# Varying a nanobody against an acyl carrier protein phosphodiesterase

The target is acyl carrier protein phosphodiesterase from Paraglaciecola.

Target sequence: MNYIAHIHIGSHTQTNLLGNFLGDFVKGSHLQHLPFEIEQGIRLHRSIDVFTDSHPLIIELRQCFPSNIRRMAGVIIDIYFDYLLMQSWKRYSDTHFNIVFANFYQQLEQFSLPDNAHFNKQAERLKTQQWLNQYVNVESCFRAFTSIEHRLRNKVMFADQAQSFLLLNGDKLESSFQQFYPECLDHGQRFVQDYSLNNNREK

Starting nanobody, numbered sequentially along the chain: DVQLQESGGGLVQAGGSLRLSCAASGSLEDFLEVGWWRQAPGKEREFVARIDILDNIILADSVKGRFTISIDSAENTLALQMNRLKPEDTAVYYCFAEDDRPYWGQGTQVTVSS

Predicted complex (target, then binder):
């Protein structure tokens, strides 16, 4: 899953939004020094990604991609699902995404990882540009694909074919998302319940 | 061409811990994915853990809750923290990166004695 889905899952499970965003930015040993709610959010984020990668609907959906861009299917789906979530937001949240994102930006404003340049760079872009709301528009996905092509030094060209595939197969992806995402949310709720009951946090 | 150099392998008793590191000649954050695979004697190479270009972390079921994968951006190293090691974890561990093609390290031996 990508940024918006993880932030929404934090809101849905009533877990720390910043923790759900952090994911793997924080080093493993560093988790023991974080507040419980942030550590919980980080572990939830990772559990959601594992659940998504192994889910039969997601595996099937990846196989529908043309063979020459299929290696990018996971990346394409993760980004596009943020767009689908934004389009169907009222189905999955009683709280408008503007409120959820405003709470996330407040948490982000008051947080830094001095020894993590990658996190600080991404966090600064989010704080200054506040671009999450732009994912109501599918063109935000297409810009993200082109940006990834540039990060890969144009060694993996996929963005034009991804756009064509998504425009042609939009109904299939939406159907897969509407079946998958409720299960993903239920997984998140179970993870949080089990984590709170069984976790012996170091003092 | 990308070069990957593993370190941190060795002999450890069951229940022990090891930390593997992989130094890379290119920015680890700019690959489609980076990760760890392992190969036990007489077996096929198997997936252990990965981080993709969107920062998603995936671990194999056999290592969940025991292994942690991370990137140190300042040192440009990929790490695998291995805790509660079992004899079944004995293998050669390979650092892996992929963009348009796969790149492999030479491997580092991990041996877990019972």
């Amino acid at each position: 899953m990508n940024y918006i889905a993880h932030i929404h899952i934090g809101s849905h499970t009533q877990t720390n939004l910043l923790g759900n965003f952090l994911g793997d930015f924080v080093k493993g040993s560093h988790l023991q020094h974080l507040p419980f709610e942030i550590e919980q959010g980080i572990r939830l984020h990772r559990s959601i990604d594992v659940f998504t990668d192994s889910h039969p609907l997601i595996i099937e959906l990846r196989q529908c991609f043309p063979s020459n861009i299929r290696r990018m299917a996971g990346v394409i789906i993760d980004i596009y699902f943020d767009y689908l979530l934004m389009q169907s937001w009222k189905r999955y949240s009683d709280t408008h995404f503007n409120i959820v994102f405003a709470n996330f930006y407040q948490q982000l404003e008051q947080f830094s990882l001095p020894d993590n340049a990658h996190f600080n760079k991404q966090a600064e872009r989010l704080k200054t540009q506040q671009w999450l709301n732009q994912y109501v528009n599918v063109e935000s996905c297409f810009r993200a694909f082109t940006s990834i092509e540039h990060r890969l030094r144009n060694k993996v060209m996929f963005a034009d074919q991804a756009q064509s595939f998504l425009l042609l197969n939009g109904d299939k992806l939406e159907s897969s998302f509407q079946q998958f995402y409720p299960e993903c949310l239920d997984h998140g709720q179970r993870f949080v319940q089990d984590y709170s009951l069984n976790n012996n946090r170091e003092k | 061409d990308v070069q990957l150099q593993e370190s941190g392998g060795g002999l450890v008793q069951a229940g022990g811990s090891l930390r593997l590191s992989c130094a890379a000649s290119g920015s680890l954050e700019d690959f489609l994915e980076v990760g760890w695979w392992r190969q036990a004697p007489g077996k096929e190479r198997e997936f252990v853990a990965r981080i993709d270009i969107l920062d998603n972390i995936i671990l194999a079921d056999s290592v969940k809750g025991r292994f942690t994968i991370s990137i140190d951006s300042a040192e440009n190293t990929l790490a695998l923290q291995m805790n509660r090691l079992k004899p079944e974890d004995t293998a050669v561990y390979y650092c892996f990166a992929e963009d348009d093609r796969p790149y492999w390290g030479q491997g580092t031996q991990v041996t877990v004695s019972s």

Every structure and binding outcome described here is a computed prediction, and none comes from measurement.

## Variant 1: E33Y

The starting nanobody is the first reference, and its CDR1 residue E33 has no consistent contact with the target. Changing it to tyrosine is predicted to boost binding, so E33Y joins the reference.

Y33 only grazes target R71, which hardly explains the gain. The effect may be indirect, since binder D55 now rests against target D24, and binder I57 and S70 against target K27.

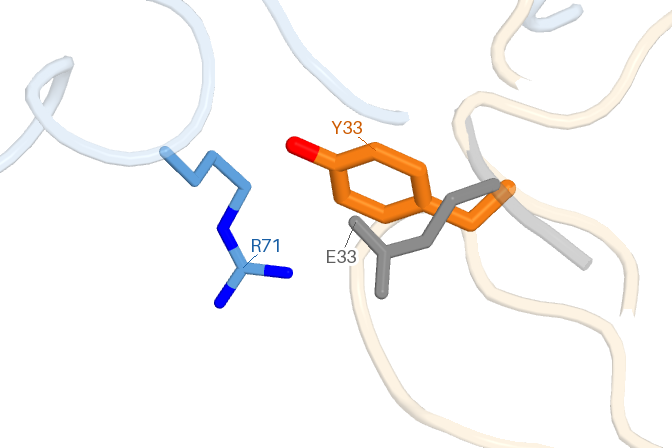
E33Y beside target R71, with the old side chain gray, the new one orange and target residues blue. Dashes in these pictures mark polar contacts in a single prediction; some don't hold up in repeat predictions, and the text doesn't count them.

## Variant 2: L32A/N56T

Binder L32 lies against target R71 and M72, while N56 in CDR2 touches target D49 and hydrogen-bonds to D78. With both shortened, predicted binding is much weaker, and the reference stands.

No reliable binding pose emerges. Alanine probably gives up nonpolar contact and threonine may not reach target D78, but their effects cannot be separated.

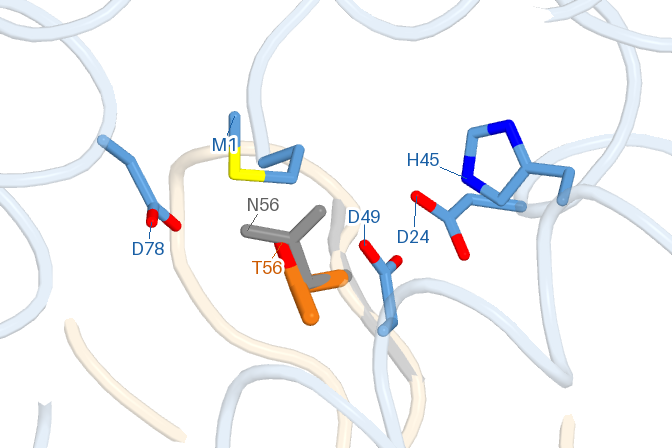
N56T overlaid on the reference pose, with target M1, D24, H45, D49 and D78.

## Variant 3: L54V

L54 in CDR2 nestles against target V75 and I79. Valine is predicted to diminish binding sharply, so leucine stays.

V54 still meets target V75 but no longer reaches I79, and several contacts shift elsewhere. The change removes only one carbon, which suggests that this hydrophobic patch needs reach as well as nonpolar character.

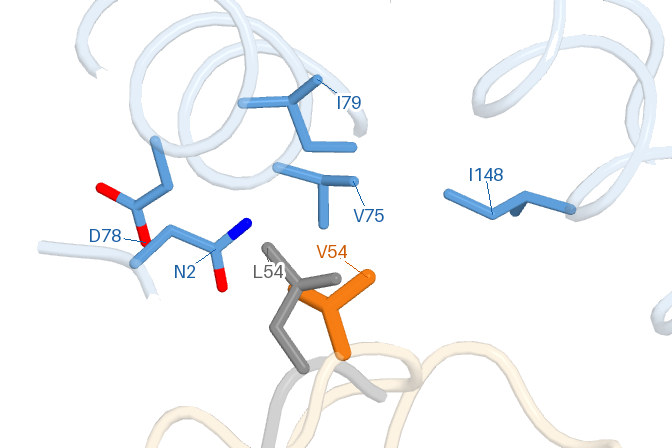
L54V among target N2, V75, D78, I79 and I148.

## Variant 4: D30E/N56K

Binder D30 forms a salt bridge with target R151 and a backbone hydrogen bond with R153, while binder N56 contacts target D49 and D78. Predicted binding is stronger, and both changes carry forward.

E30 lies along both arginines and moves its salt bridge to target R153. K56 keeps the contact with target D49 and pairs with D53 and D78, despite the positive R62 nearby. Lysine plausibly suits this acidic cluster, although either change could supply the gain.

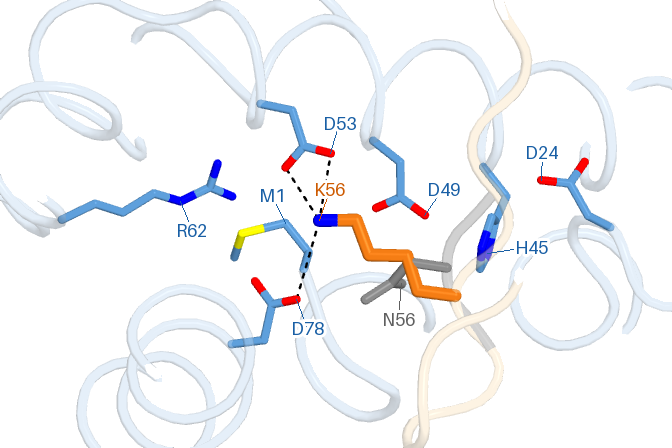
N56K with target M1, D24, H45, D49, D53, R62 and D78.

## Variant 5: L32I/D52S/I57T/P102D

Binder L32 touches target R71 and M72, and binder D52 sits near the like-charged target D78. Binder I57 rests on target D24, while P102 in CDR3 has no regular partner. Together the changes are predicted to boost binding, and this variant becomes the reference.

I32 adds contacts with target L152 and V156. T57 hydrogen-bonds to target K27, and D102 forms a salt bridge with target R71. S52 makes no lasting contact but presumably relieves charge repulsion. Any of the four could contribute.

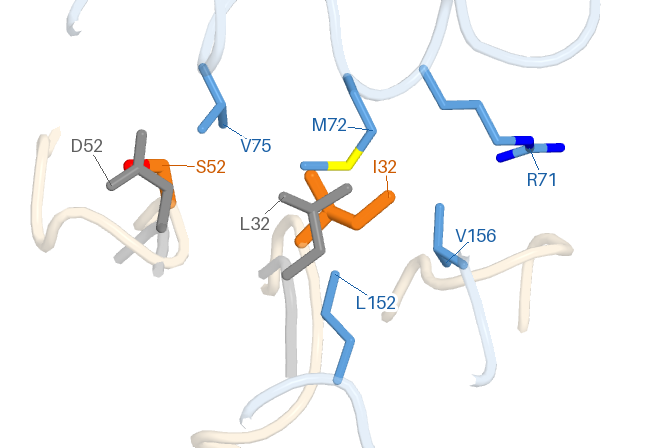
L32I and D52S with target R71, M72, V75, L152 and V156.

## Variant 6: I53E/T57W

I53 in CDR2 fits among target V75, I148, R151 and L152, and binder T57 hydrogen-bonds to target K27. The pair gives far weaker predicted binding and is discarded.

The nanobody cannot be placed with confidence. Burying glutamate in a largely nonpolar site is probably costly, even with an arginine nearby, and the bulky tryptophan may also interfere.

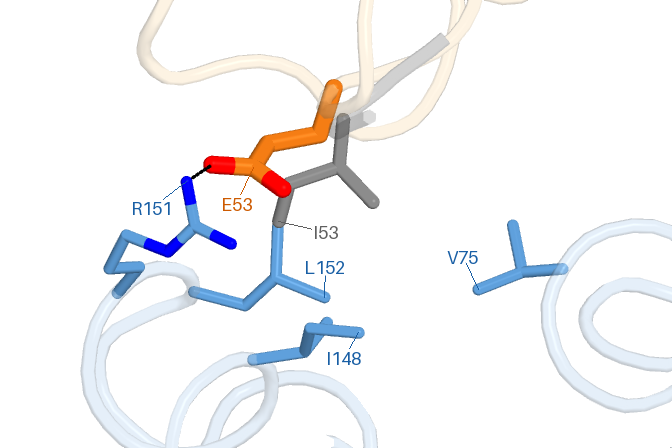
I53E with target V75, I148, R151 and L152.

## Variant 7: E30K/I32W/L54M/D55H

In CDR1, E30 pairs with target R153, and I32 contacts target R71, M72, L152 and V156. In CDR2, L54 meets target V75 and I79, and D55 touches target D24 and hydrogen-bonds to H118. These changes are predicted to diminish binding greatly, and none is kept.

There is no dependable pose to interpret. Lysine facing an arginine and tryptophan crowding an isoleucine's space are both plausible causes.

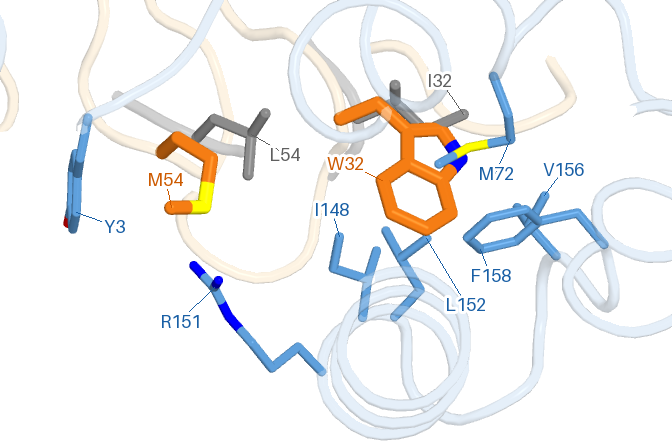
I32W and L54M overlaid on the reference pose, with target Y3, M72, I148, R151, L152, V156 and F158.

## Variant 8: R101K

R101 in CDR3 only brushes target R71. With lysine, predicted binding is essentially unchanged, and the reference retains arginine.

K101 makes the same glancing contact. Exchanging one positive side chain for another at the edge of the interface appears to matter little.

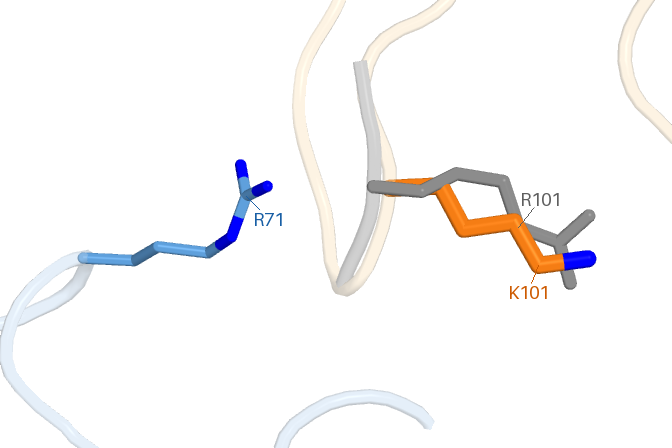
R101K beside target R71.

## Variant 9: T57D/R101E

Binder T57 hydrogen-bonds to target K27, and binder R101 lightly touches target R71. Making both acidic leaves predicted binding weaker, so neither change is adopted.

D57 gains a salt bridge with target K27, while E101 remains peripheral. Neighboring binder K56 shifts from target D49 and D78 toward M1 and D24. The cause of the decline is unclear, but a new charge pair need not repay the cost of displacing water.

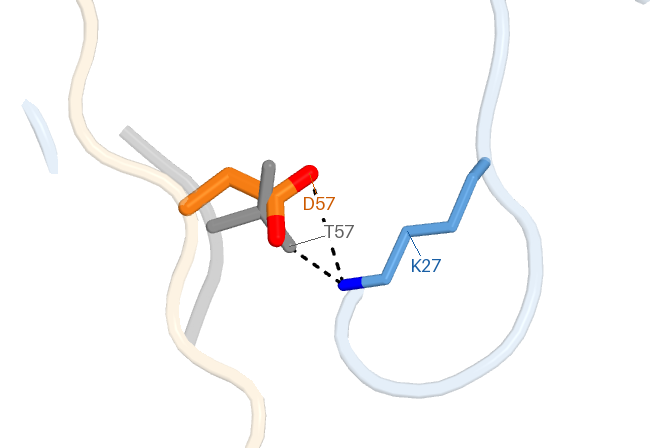
T57D beside target K27.

## Variant 10: E30D/I32L/R101K/D102E

Binder E30 and D102 form salt bridges with target R153 and R71, respectively. Binder I32 spans target R71, M72, L152 and V156, and binder R101 skims target R71. The combination is predicted to diminish binding and is set aside.

D30 switches to target R151, L32 loses target L152 and V156, and E102 has no stable partner. K101 still makes little contact. Since R101K alone is neutral, the other three changes are the likelier causes, conservative though they are.

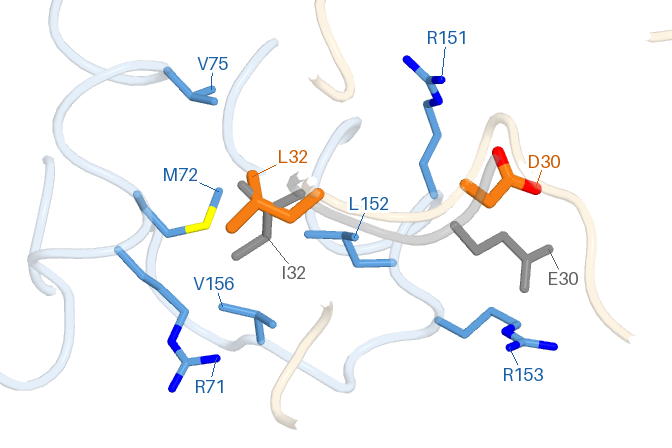
I32L and E30D with target R71, M72, V75, R151, L152, R153 and V156.

## Variant 11: I32L/D55H/K56R/I58L

Binder I32 contacts target R71, M72, L152 and V156, and binder D55 meets target D24 and H118. K56 bridges target D53 and D78, while I58 lies across target D49, V50 and D53. Predicted binding is weaker, leaving the reference in place.

R56 pairs with target D49, D53 and D78, and H55 hydrogen-bonds to target H118 and K27. However, L32 loses target L152 and V156, L58 keeps only target D53, and binder R50 loses its salt bridge. These losses may outweigh the added polar contacts.

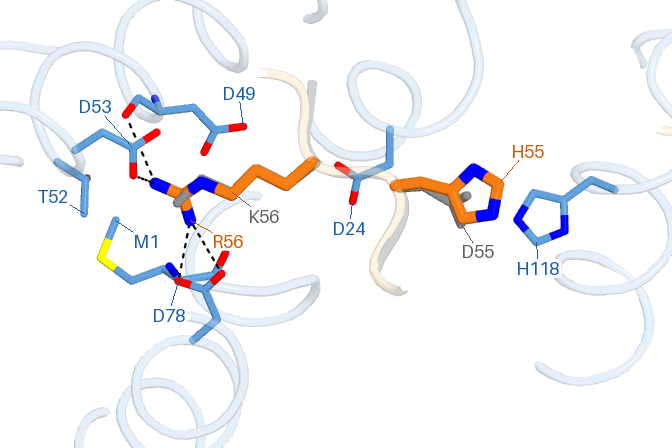
K56R and D55H with target M1, D24, D49, T52, D53, D78 and H118.

## Variant 12: E30L/I53E/D55L/K56R

In the reference, E30 pairs with target R153 and I53 fills the site around target I148. D55 hydrogen-bonds to target H118, and K56 pairs with target D53 and D78. This set is predicted to diminish binding severely and is dropped.

No trustworthy pose is found, as with the earlier variant containing I53E. That points toward the cost of charge at position 53, although neither variant isolates it.

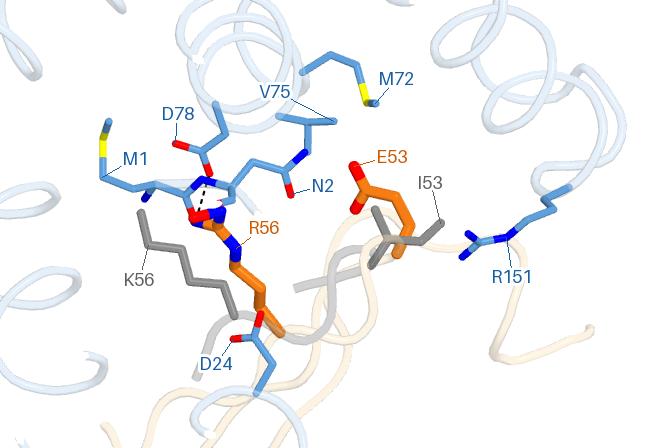
K56R and I53E with target M1, N2, D24, M72, V75, D78 and R151.

## Variant 13: D100H

D100 in CDR3 makes faint contact with target R71, K155 and V156. Histidine leaves predicted binding about the same and is not carried forward.

H100 touches the same residues just as lightly. Despite the two positive neighbors, a negative charge here seems dispensable.

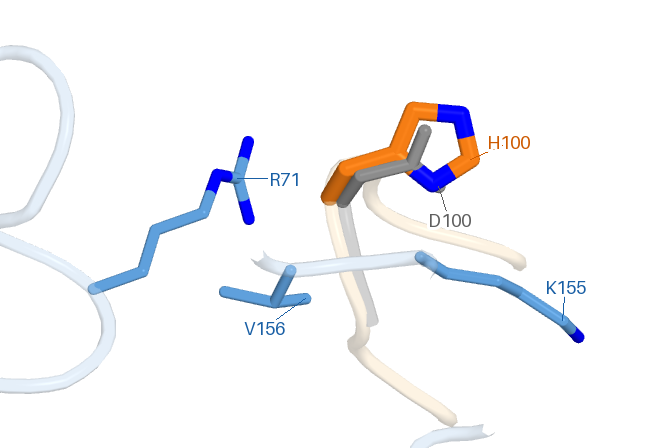
D100H with target R71, K155 and V156.

## Variant 14: I53A

Binder I53 presses against target V75, I148, R151 and L152 and makes a backbone hydrogen bond to R151. Predicted binding is far weaker with alanine, so isoleucine remains.

A53 preserves the hydrogen bond but loses all of that packing, and binder I32 also parts from target L152. This single change suggests that the site depends on hydrophobic bulk.

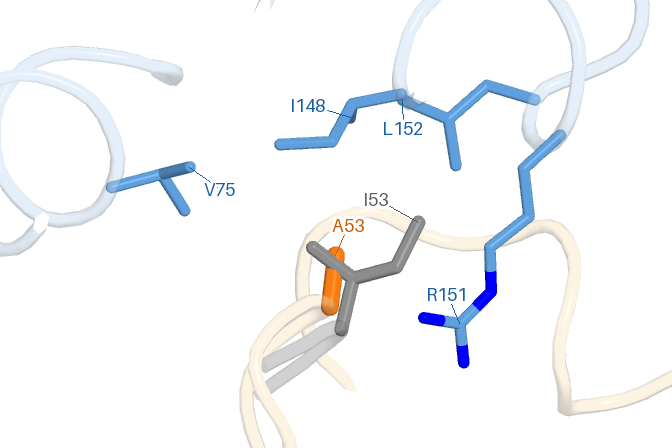
I53A with target V75, I148, R151 and L152.

## Variant 15: D55I/E98R

Binder D55 touches target D24 and hydrogen-bonds to H118, while E98 in CDR3 forms a salt bridge with target R71. Replacing both acids is predicted to diminish binding greatly, and the reference holds.

I55 rests on target H118 without a hydrogen bond, and R98 puts a positive charge beside target R71. Turning attraction into repulsion is a likely cost, though the change at position 55 may add to it.

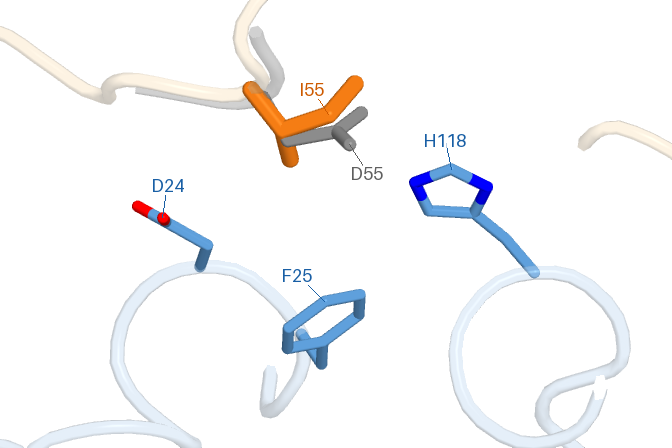
D55I with target D24, F25 and H118.

## Variant 16: E30D/L54I/K56Q/I58H

Binder E30 pairs with target R153, and K56 with target D53 and D78. Binder L54 covers target V75 and I79, and I58 covers target D49, V50 and D53. The variant shows weaker predicted binding and is not retained.

D30 and I54 keep those partners. Q56 trades the salt bridges for hydrogen bonds to target M1 and D24, while H58 hydrogen-bonds to target D53 but leaves D49 and V50. The contacts point to positions 56 and 58 without distinguishing between them.

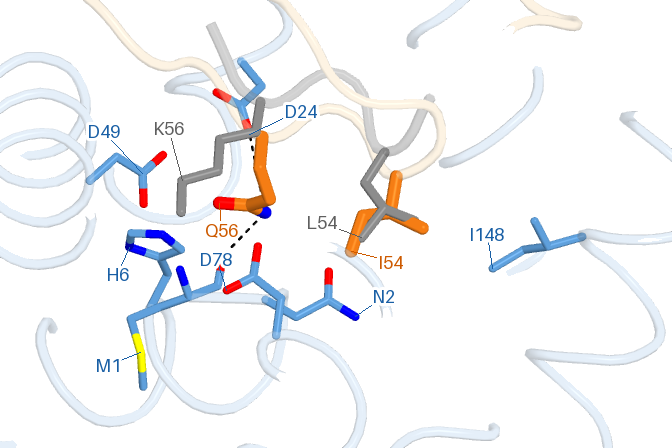
K56Q and L54I with target M1, N2, H6, D24, D49, D78 and I148.

## Variant 17: L54N/D99M

Binder L54 sits against target V75 and I79, and D99 in CDR3 forms a salt bridge with target K155. Predicted binding becomes much weaker, and both changes are rejected.

N54 touches target V75 and hydrogen-bonds to D78 but loses I79. M99 exchanges the salt bridge for packing against target L152 and K155. The loss of I79 echoes L54V and may again matter, although D99M could contribute.

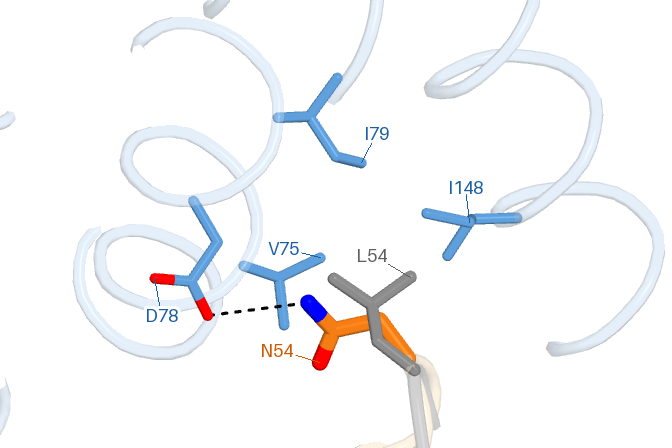
L54N with target V75, D78, I79 and I148.

## Variant 18: D55H/R101K

Binder D55 contacts target D24 and hydrogen-bonds to H118, while binder R101 scarcely reaches target R71. The changes make no appreciable difference to predicted binding, and the reference is kept.

H55 maintains a hydrogen bond to target H118 and adds a backbone one to K27, while K101 stays marginal. Binder K56 shifts toward target M1, N2 and D24 and loses its bridge to D78, suggesting that this bridge can be compensated.

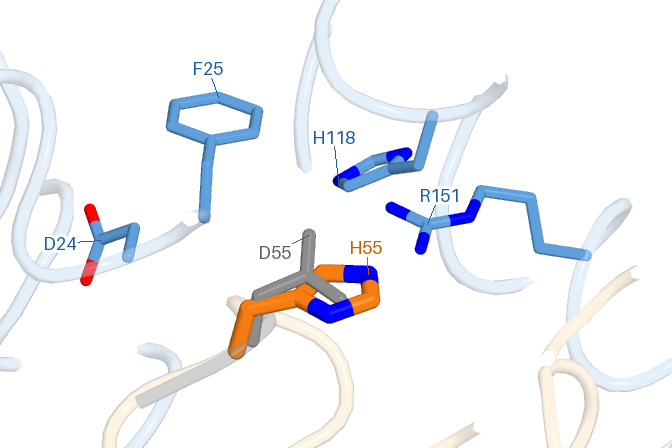
D55H with target D24, F25, H118 and R151.

## The resulting design and what the target favors

The best design is variant 5, which carries D30E/L32I/E33Y/D52S/N56K/I57T/P102D. Its predicted binding is much stronger than that of the starting nanobody, and its interface is modelled with confidence.

Final sequence: DVQLQESGGGLVQAGGSLRLSCAASGSLEEFIYVGWWRQAPGKEREFVARISILDKTILADSVKGRFTISIDSAENTLALQMNRLKPEDTAVYYCFAEDDRDYWGQGTQVTVSS

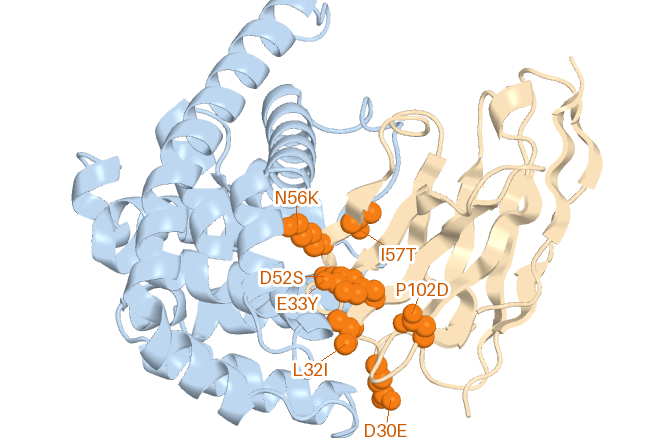
The final complex, with the target pale blue, the binder pale orange and side chains that differ from the start as orange spheres.

The predictions most clearly favor substantial hydrophobic side chains at binder positions 53 and 54, with isoleucine against target V75, I148 and L152, and leucine reaching target I79. Combined changes also suggest isoleucine at 32, where it reaches target L152 and V156, and at 58, across target D49, V50 and D53.

Around this core, they favor complementary charges, though the evidence comes from grouped changes. Binder E30, E98, D99 and D102 face target R153, R71 and K155, while binder R50 and K56 face the acidic patch around target D53. The preferred design also has tyrosine at 33, a neutral serine at 52 and a hydrogen-bonding threonine at 57. Position 55 accepts aspartate or histidine, and the peripheral positions 100 and 101 tolerate histidine and lysine, respectively.

The predictions argue against shortening positions 53 and 54, and probably against making them polar, greatly changing the size of 32, or placing positive charge at 30 or 98. Extra salt bridges alone do not ensure stronger predicted binding, especially when hydrophobic contact is lost.